Biochemist: The target is a Rhodococcus Siphovirus-type tail component C-terminal domain-containing protein: MSAIALKYGAFDLQTDKITTTDTDVYSPPKNNVQADKLAGADGAVIVKTNFEPKTFTVAGRIRGSTREETEKLIDAFNTAMMQPNQAFDIARSGDIRRYVSTAQGIIISTSGHNTAGFSVDFMCPTGVASDTYNTALLSPSNVATSTASLGVTVGGTYQAEPVIKLKINTLTGGTAKRITVTNGSTMRGVSVTRNWAAGDTIEIDCLRKTIFVNSVPTDYLGQFPVWVVGPGVIAYSDDFTARDVTIESIYVRRWL

Our starting minibinder has 63 residues: GMTAEQWQEEYERLKRRKKRYNEKLMRLREEGADERDIEYYKSLVETALDMMDEAQQKKEEAR

This is the structural model for those sequences.
């Protein structure tokens, strides 16, 4: 392994002088189980589950060559930990996974001659990590029919909220017409009605919940779709007379 | 008793041992290894760090 990644922002928690000894960052987020007490019964009925924000602790030791160096390392450590909303990067399965996190508690204790102990609690509001790069969900595909079902496969261990891009190559009958993109399994999707023309581009960002047509923010109807891990379908439809539309999609794989 | 120089040599040996164990510990976590293996290497790293602290204290006492 050429590198061990355990970083908060630009600050490396695993160096010659900073040793992380204990952490639970590799554990998945807790499943939030709510329960109601039944009248006249022992126990409870589970009424919902969801993932809580992920919380985790990183603890270890800071050790410089001198007391002065150790104090400077502590100052740098504290400065880094006070920065909110940083990428907390770990290495897993040969790749980097990123938890956008904020340090909530910082404890520094004196230990040994030139040594300080540290313990920091972090909170990742989404409870999930992401890759640090885009992955293709759908390679460019041409659609010449008013409806199409495009098979995709979502990687990772958590659902995808992809970017779906369309380009209208040719078009007949595009005045006051609708383009709709849905998850074919759930029928959840978004639609845009406007005067369409050949050369128009559409970018649907399911994570940020925005639609741009020709790079201009554009109104829509519906709800942005989400694709679960594994096989799925991107469903396209329009009410044009004729079309040739290129559809493609990218996403960032997410991990529990 | 050992001289300050001998304690420094012991410190450097322990530092290399700590590095070796800590690299293994992190690899085990990255691979999702058995919790018992992770706890074993965590214990080895912590012990090496404690012995490094002791060696440095004894070096200073021997000066």
């Amino acid at each position: 392994m050429s590198a061990i990644a355990l970083k908060y922002g630009a600050f490396d928690l695993q160096t010659d002088k900073i040793t992380t000894t204990d952490t639970d960052v590799y554990s998945p987020p807790k499943n939030n189980v709510q329960a109601d007490k039944l009248a006249g019964a022992d126990g409870a009925v589970i009424v919902k589950t969801n993932f809580e924000p992920k919380t985790f602790t990183v603890a270890g030791r800071i050790r410089g060559s001198t007391r002065e160096e150790t104090e400077k390392l502590i100052d740098a450590f504290n400065t880094a930990m006070m920065q909110p909303n940083q990428a907390f990067d770990i290495a897993r399965s040969g790749d980097i996974r990123r938890y956008v996190s904020t340090a909530q508690g910082i404890i520094i204790s004196t230990s040994g001659h030139n040594t300080a102990g540290f313990s920091v609690d972090f909170m990742c509001p989404t409870g999930v990590a992401s890759d640090t790069y885009n992955t293709a969900l759908l390679s460019p595909s041409n659609v010449a029919t008013s409806t199409a079902s495009l098979g995709v496969t979502v990687g990772g261990t958590y659902q995808a909220e992809p970017v779906i891009k369309l380009k209208i190559n040719t078009l007949t009958g595009g005045t006051a017409k609708r383009i709709t993109v849905t998850n074919g399994s759930t029928m959840r999707g978004v639609s845009v009605t406007r005067n369409w023309a050949a050369g128009d581009t559409i970018e649907i960002d399911c994570l940020r919940k925005t639609i741009f047509v020709n790079s201009v923010p554009t109104d829509y109807l519906g709800q942005f779709p989400v694709w679960v891990v594994g096989p799925g379908v991107i469903a396209y439809s329009d009410d044009f007379t004729a079309r040739d539309v290129t559809i493609e999609s990218i996403y960032v794989r997410r991990w529990l | 008793g050992m001289t300050a120089e001998q304690w420094q040599e012991e410190y450097e040996r322990l530092k290399r041992r700590k590095k070796r164990y800590n690299e293994k510990l992190m690899r085990l976590r990255e691979e999702g290894a058995d919790e018992r293996d992770i706890e074993y290497y965590k214990s080895l790293v912590e012990t090496a760090l404690d012995m490094m602290d002791e060696a440095q204290q004894k070096k200073e006492e021997a000066r």

Where does it sit?

Structural biologist: Its two helices cover target strand residues T19 to T23, R61 and R63, reaching loops around Y26 and H113. All structures and binding outcomes here are computed, not measured.

Biochemist: Binder L49 rests against target T19 and R61, and binder D50 salt-bridges that arginine. How does binding shift with L49F and D50F?

Structural biologist: Downward, in the prediction. F49 adds target R63, but F50 has no stable partner. Losing the salt bridge may be the cost.

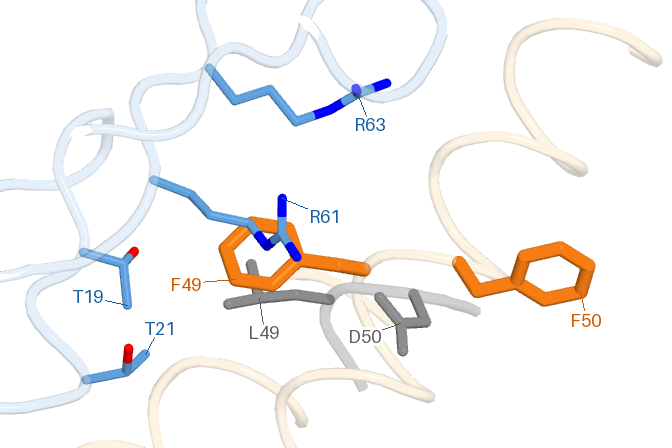
L49F and D50F near target T19, R61 and R63, with old side chains gray, new ones orange and target residues blue. Here and below, any dashes link polar atoms that lie close in one sampled model; the text counts only contacts that most of the models share.

Biochemist: Binder R29 salt-bridges target D22 and touches T21, T23 and Y26; binder R27 has no steady contact. Do R27A and R29E strengthen or weaken the grip?

Structural biologist: They greatly weaken the predicted grip. E29 sits near target D22, so repulsion probably replaces attraction.

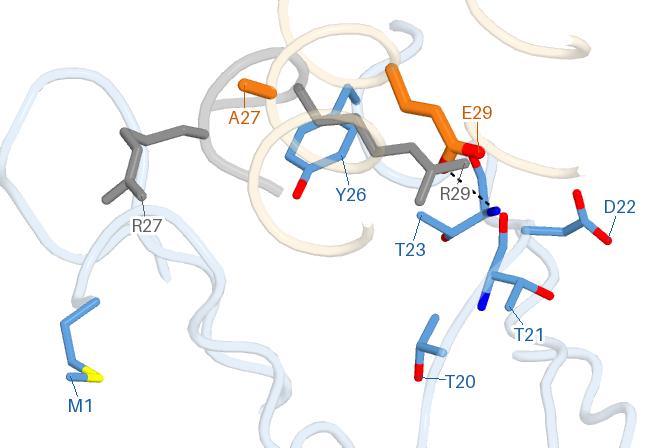
R27A and R29E with target D22, T23 and Y26.

Biochemist: Binder L25 grazes target T21, while M26 lies against target L6 and Q14. Is L25V with M26K a gain or a loss?

Structural biologist: Seemingly a large loss, with no reliable modelled pose. Lysine may be poorly suited to that partly nonpolar patch.

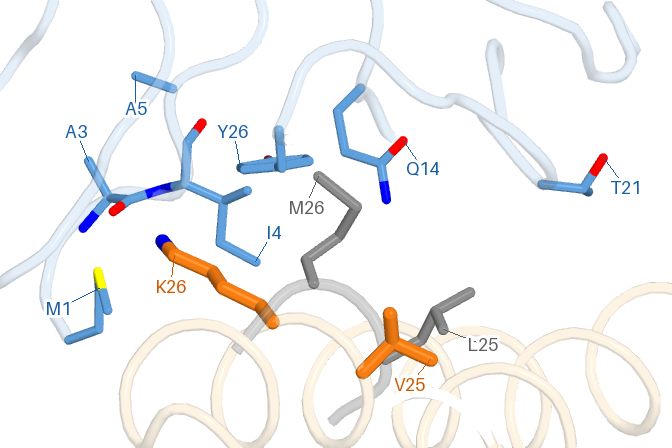
L25V and M26K laid onto the parent's pose, near target I4, Q14 and T21.

Biochemist: Binder K18 hydrogen-bonds to target T19; D53 engages target R61, R63 and T115. Is K18R with D53E a downgrade?

Structural biologist: Yes, a predicted downgrade. R18 adds target T15's backbone, while E53 reaches target G112 and H113 but loses R61. The longer side chains may fit less comfortably.

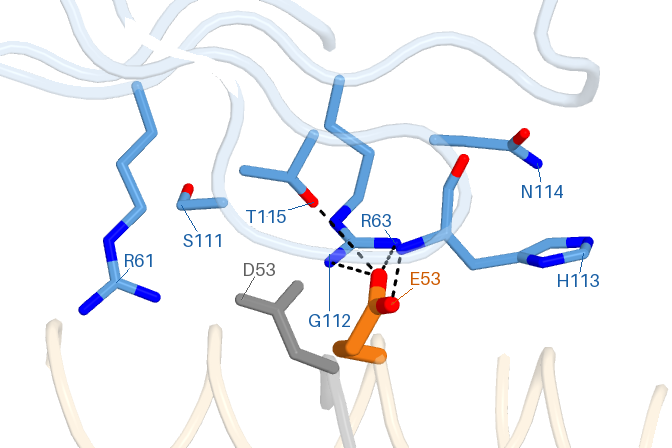
D53E among target R61, R63, H113 and T115.

Biochemist: What comes of L44K with L49E? Binder L44 has no steady partner, whereas L49 has target T19 and R61.

Structural biologist: A large reduction in predicted binding, and no dependable placement. Position 49 may need nonpolar packing, even beside an arginine.

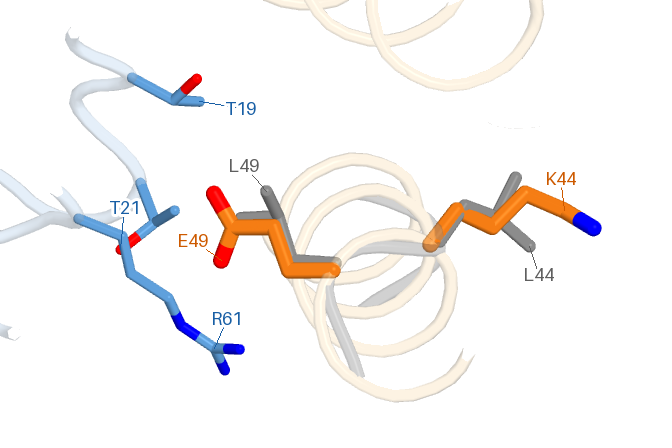
L44K and L49E laid onto the parent's pose, near target T19, T21 and R61.

Biochemist: Binder R29 pairs with target D22, and E30 meets target Y26, A91 and S93. Is R29W with E30D stronger, weaker or unchanged?

Structural biologist: Essentially unchanged in the model, so the parent stays. W29 covers target T20 to T23 and Y26, and D30 hydrogen-bonds to the target backbone from R92 to G94. These contacts may offset the lost salt bridge.

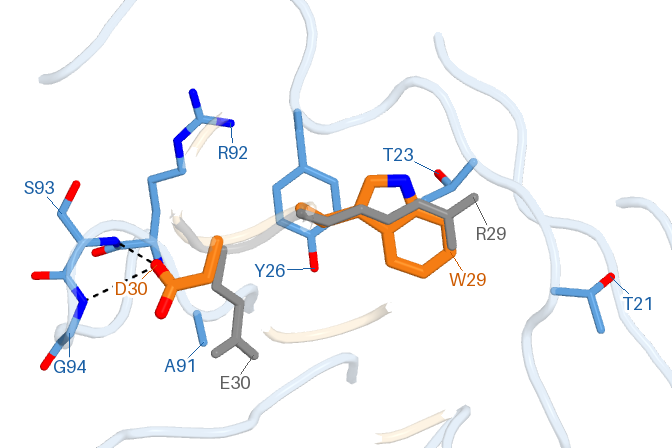
R29W and E30D with target T23, Y26, R92 and S93.

Biochemist: How does binding shift with R29Y and L49H, replacing the binder's partners for target D22 and for T19 and R61?

Structural biologist: Predicted binding drops sharply, leaving the pose uncertain. Histidine may disrupt the leucine's packing, though this step cannot separate the changes.

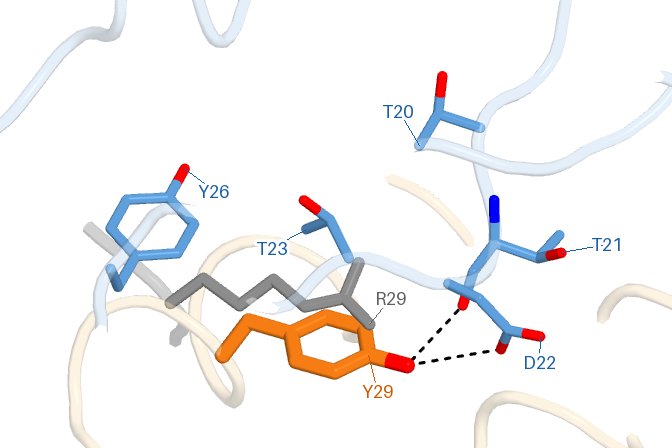
R29Y with target D22, T23 and Y26.

Biochemist: Binder G32 brushes target R92, and R29 still pairs with target D22. Does R29E with G32R tighten or loosen the grip?

Structural biologist: It loosens the modelled grip considerably. R32 only skims target Y26 to P28, while E29 again faces target D22, suggesting the same repulsion.

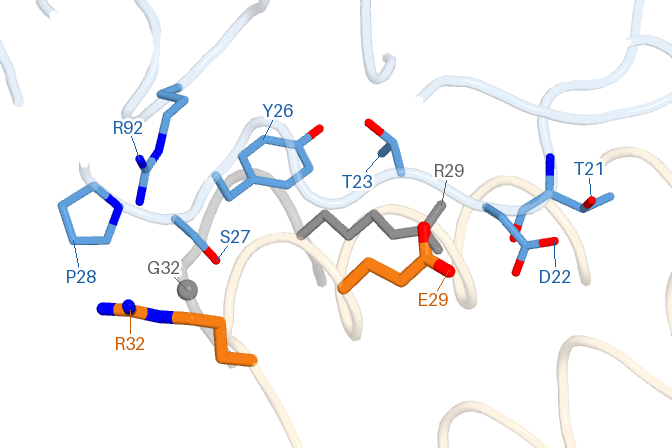
R29E and G32R with target D22, Y26, P28 and R92.

Biochemist: Binder E23 leans on target I4. Is E23V a gain or a loss alongside R29F, replacing the arginine by target D22?

Structural biologist: A predicted gain, and this becomes the parent. V23 has no steady contact, but F29 lies across target T21 to T23 and Y26, and binder L25 settles against T21. An aromatic face plausibly suits that surface, though neither change is isolated.

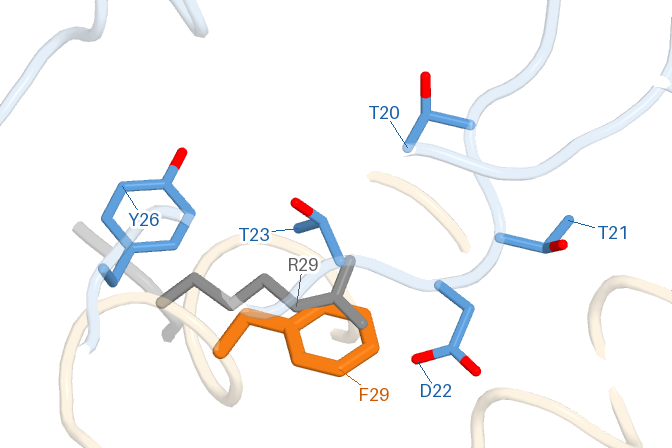
R29F with target T21, D22, T23 and Y26.

Biochemist: In this parent, V45 grazes target T19 and T21, and Q56 hydrogen-bonds to target R63, N114 and the S65 backbone. Is V45I with Q56E a downgrade?

Structural biologist: Yes, a steep computed downgrade. I45 stays marginal, E56 loses those bonds, and binder D53 loses its contacts with target G112 to N114. Disturbing that polar network probably matters.

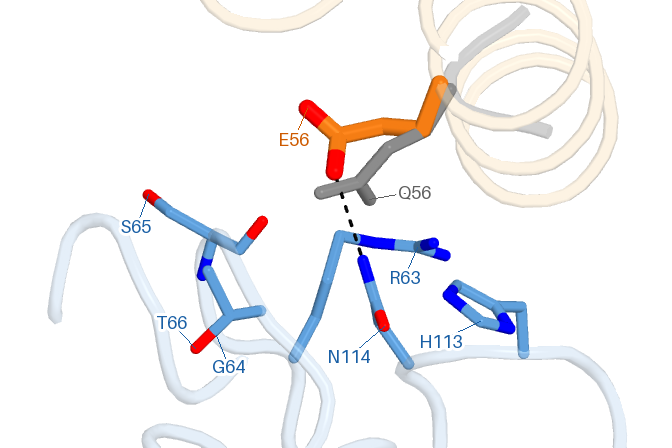
Q56E near target R63, S65 and N114.

Biochemist: What comes of L49N with Q57E? Binder L49 contacts target T19 and R61, and Q57 rests on target H113.

Structural biologist: A large predicted reduction, without a trustworthy pose. It fits the pattern of polar replacements faring badly at 49, although each has a companion change.

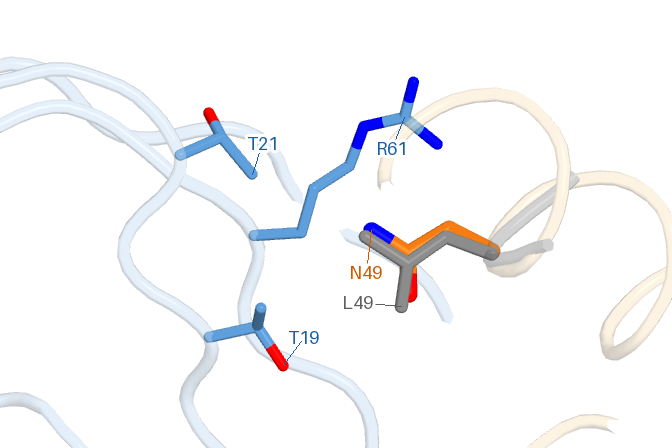
L49N laid onto the parent's pose, near target T19, T21 and R61.

Biochemist: Binder N22 hydrogen-bonds to target Q14 and the T20 backbone, while L25 touches target T21. Does N22K with L25F bind more strongly, more weakly or the same?

Structural biologist: Much more weakly, by prediction, and no clear pose emerges. The larger residues may crowd the strand and break the asparagine's bonds.

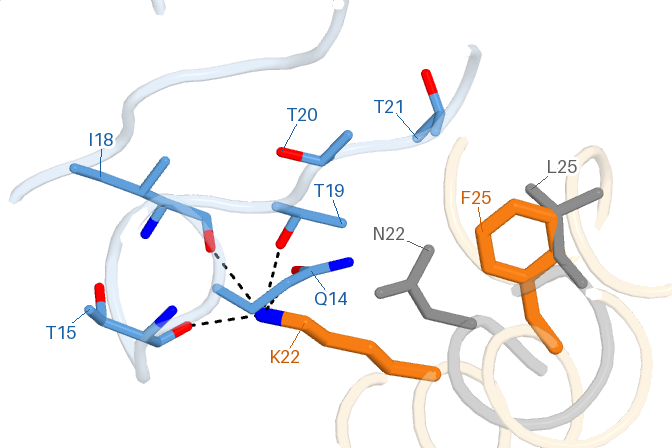
N22K and L25F with target Q14, T20 and T21.

Biochemist: Binder R27 just reaches target M1; E30 contacts target Y26, R92 and S93. How does binding shift with R27S and E30D?

Structural biologist: Downward, as modelled. S27 has no stable contact, and D30 gains a salt bridge to target R92 but loses the S93 backbone bond. Binder D53 also slips from target G112 and H113. The losses may outweigh the new bridge.

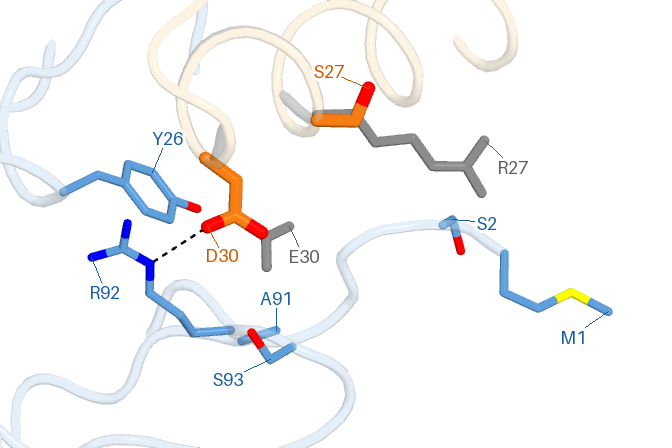
R27S and E30D with target M1, Y26, R92 and S93.

Biochemist: Binder M26 now touches target I4 and T20, and Q57 touches target H113. Is M26F with Q57Y a gain or a loss?

Structural biologist: A computed gain, and both carry forward. F26 adds target L6, T23 and Y26. Y57 stays against target H113, which gains a hydrogen bond from binder E54. Fuller packing at 26 is a likely contributor, but the credit may be shared.

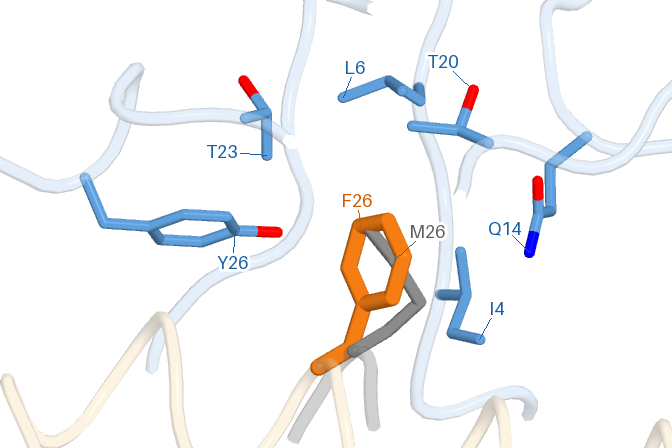
M26F among target I4, L6, T20, T23 and Y26.

Biochemist: Binder F29 spans target T21 to T23 and Y26; D53 engages target G112 to T115. Is F29I with D53N a downgrade?

Structural biologist: Yes, a severe one in the prediction. I29 keeps only target Y26, and N53 leaves the loop for target R63. Both the ring's breadth and the carboxylate's hydrogen bonds may be missed.

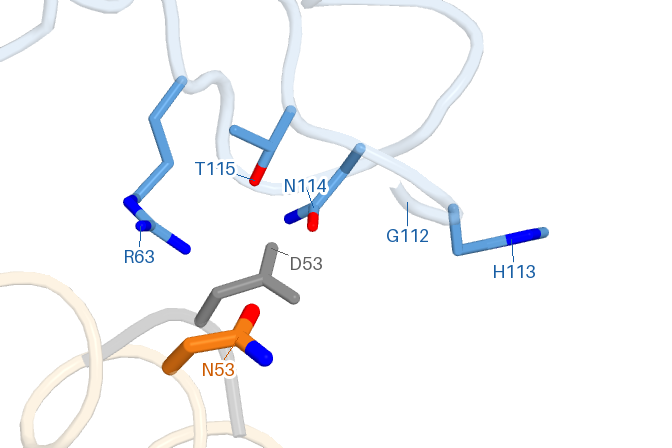
D53N with target R63, H113, N114 and T115.

Biochemist: Which design is best overall?

Structural biologist: The one carrying E23V, M26F, R29F and Q57Y, predicted to bind far better than the start, with a confidently modelled interface: GMTAEQWQEEYERLKRRKKRYNVKLFRLFEEGADERDIEYYKSLVETALDMMDEAQYKKEEAR

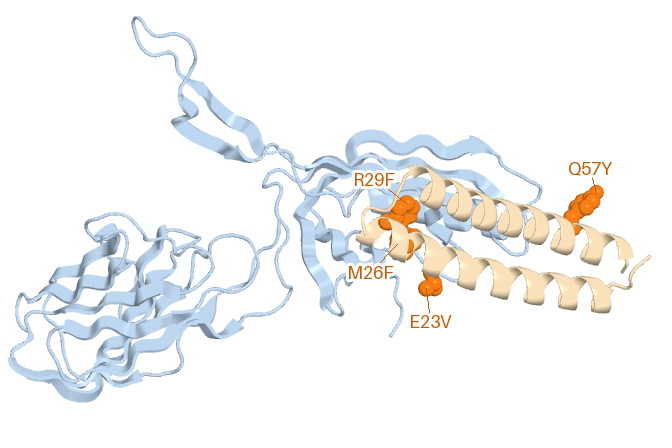
The final complex, target pale blue and binder pale orange, with side chains that differ from the start as orange spheres.

Biochemist: So what does this target want?

Structural biologist: The predictions favor aromatic packing surrounded by well-fitted polar contacts, though paired changes make each assignment an inference. On the binder's first helix, they favor phenylalanines at 26 and 29, covering target I4, L6, T20 to T23 and Y26. Binder N22 supplies hydrogen bonds, and L25 sits against target T21.

On the second helix, they favor leucine at 49 against target T19 and R61, aspartate at 50 pairing with R61, and aspartate at 53 holding the target's H113 loop. Keep glutamine at 56, with tyrosine at 57 beside target H113.

They argue against glutamate at binder 29 facing target D22, polar residues at binder 49, lysine at binder 22 or 26, and even the conservative-looking D53E, D53N and Q56E.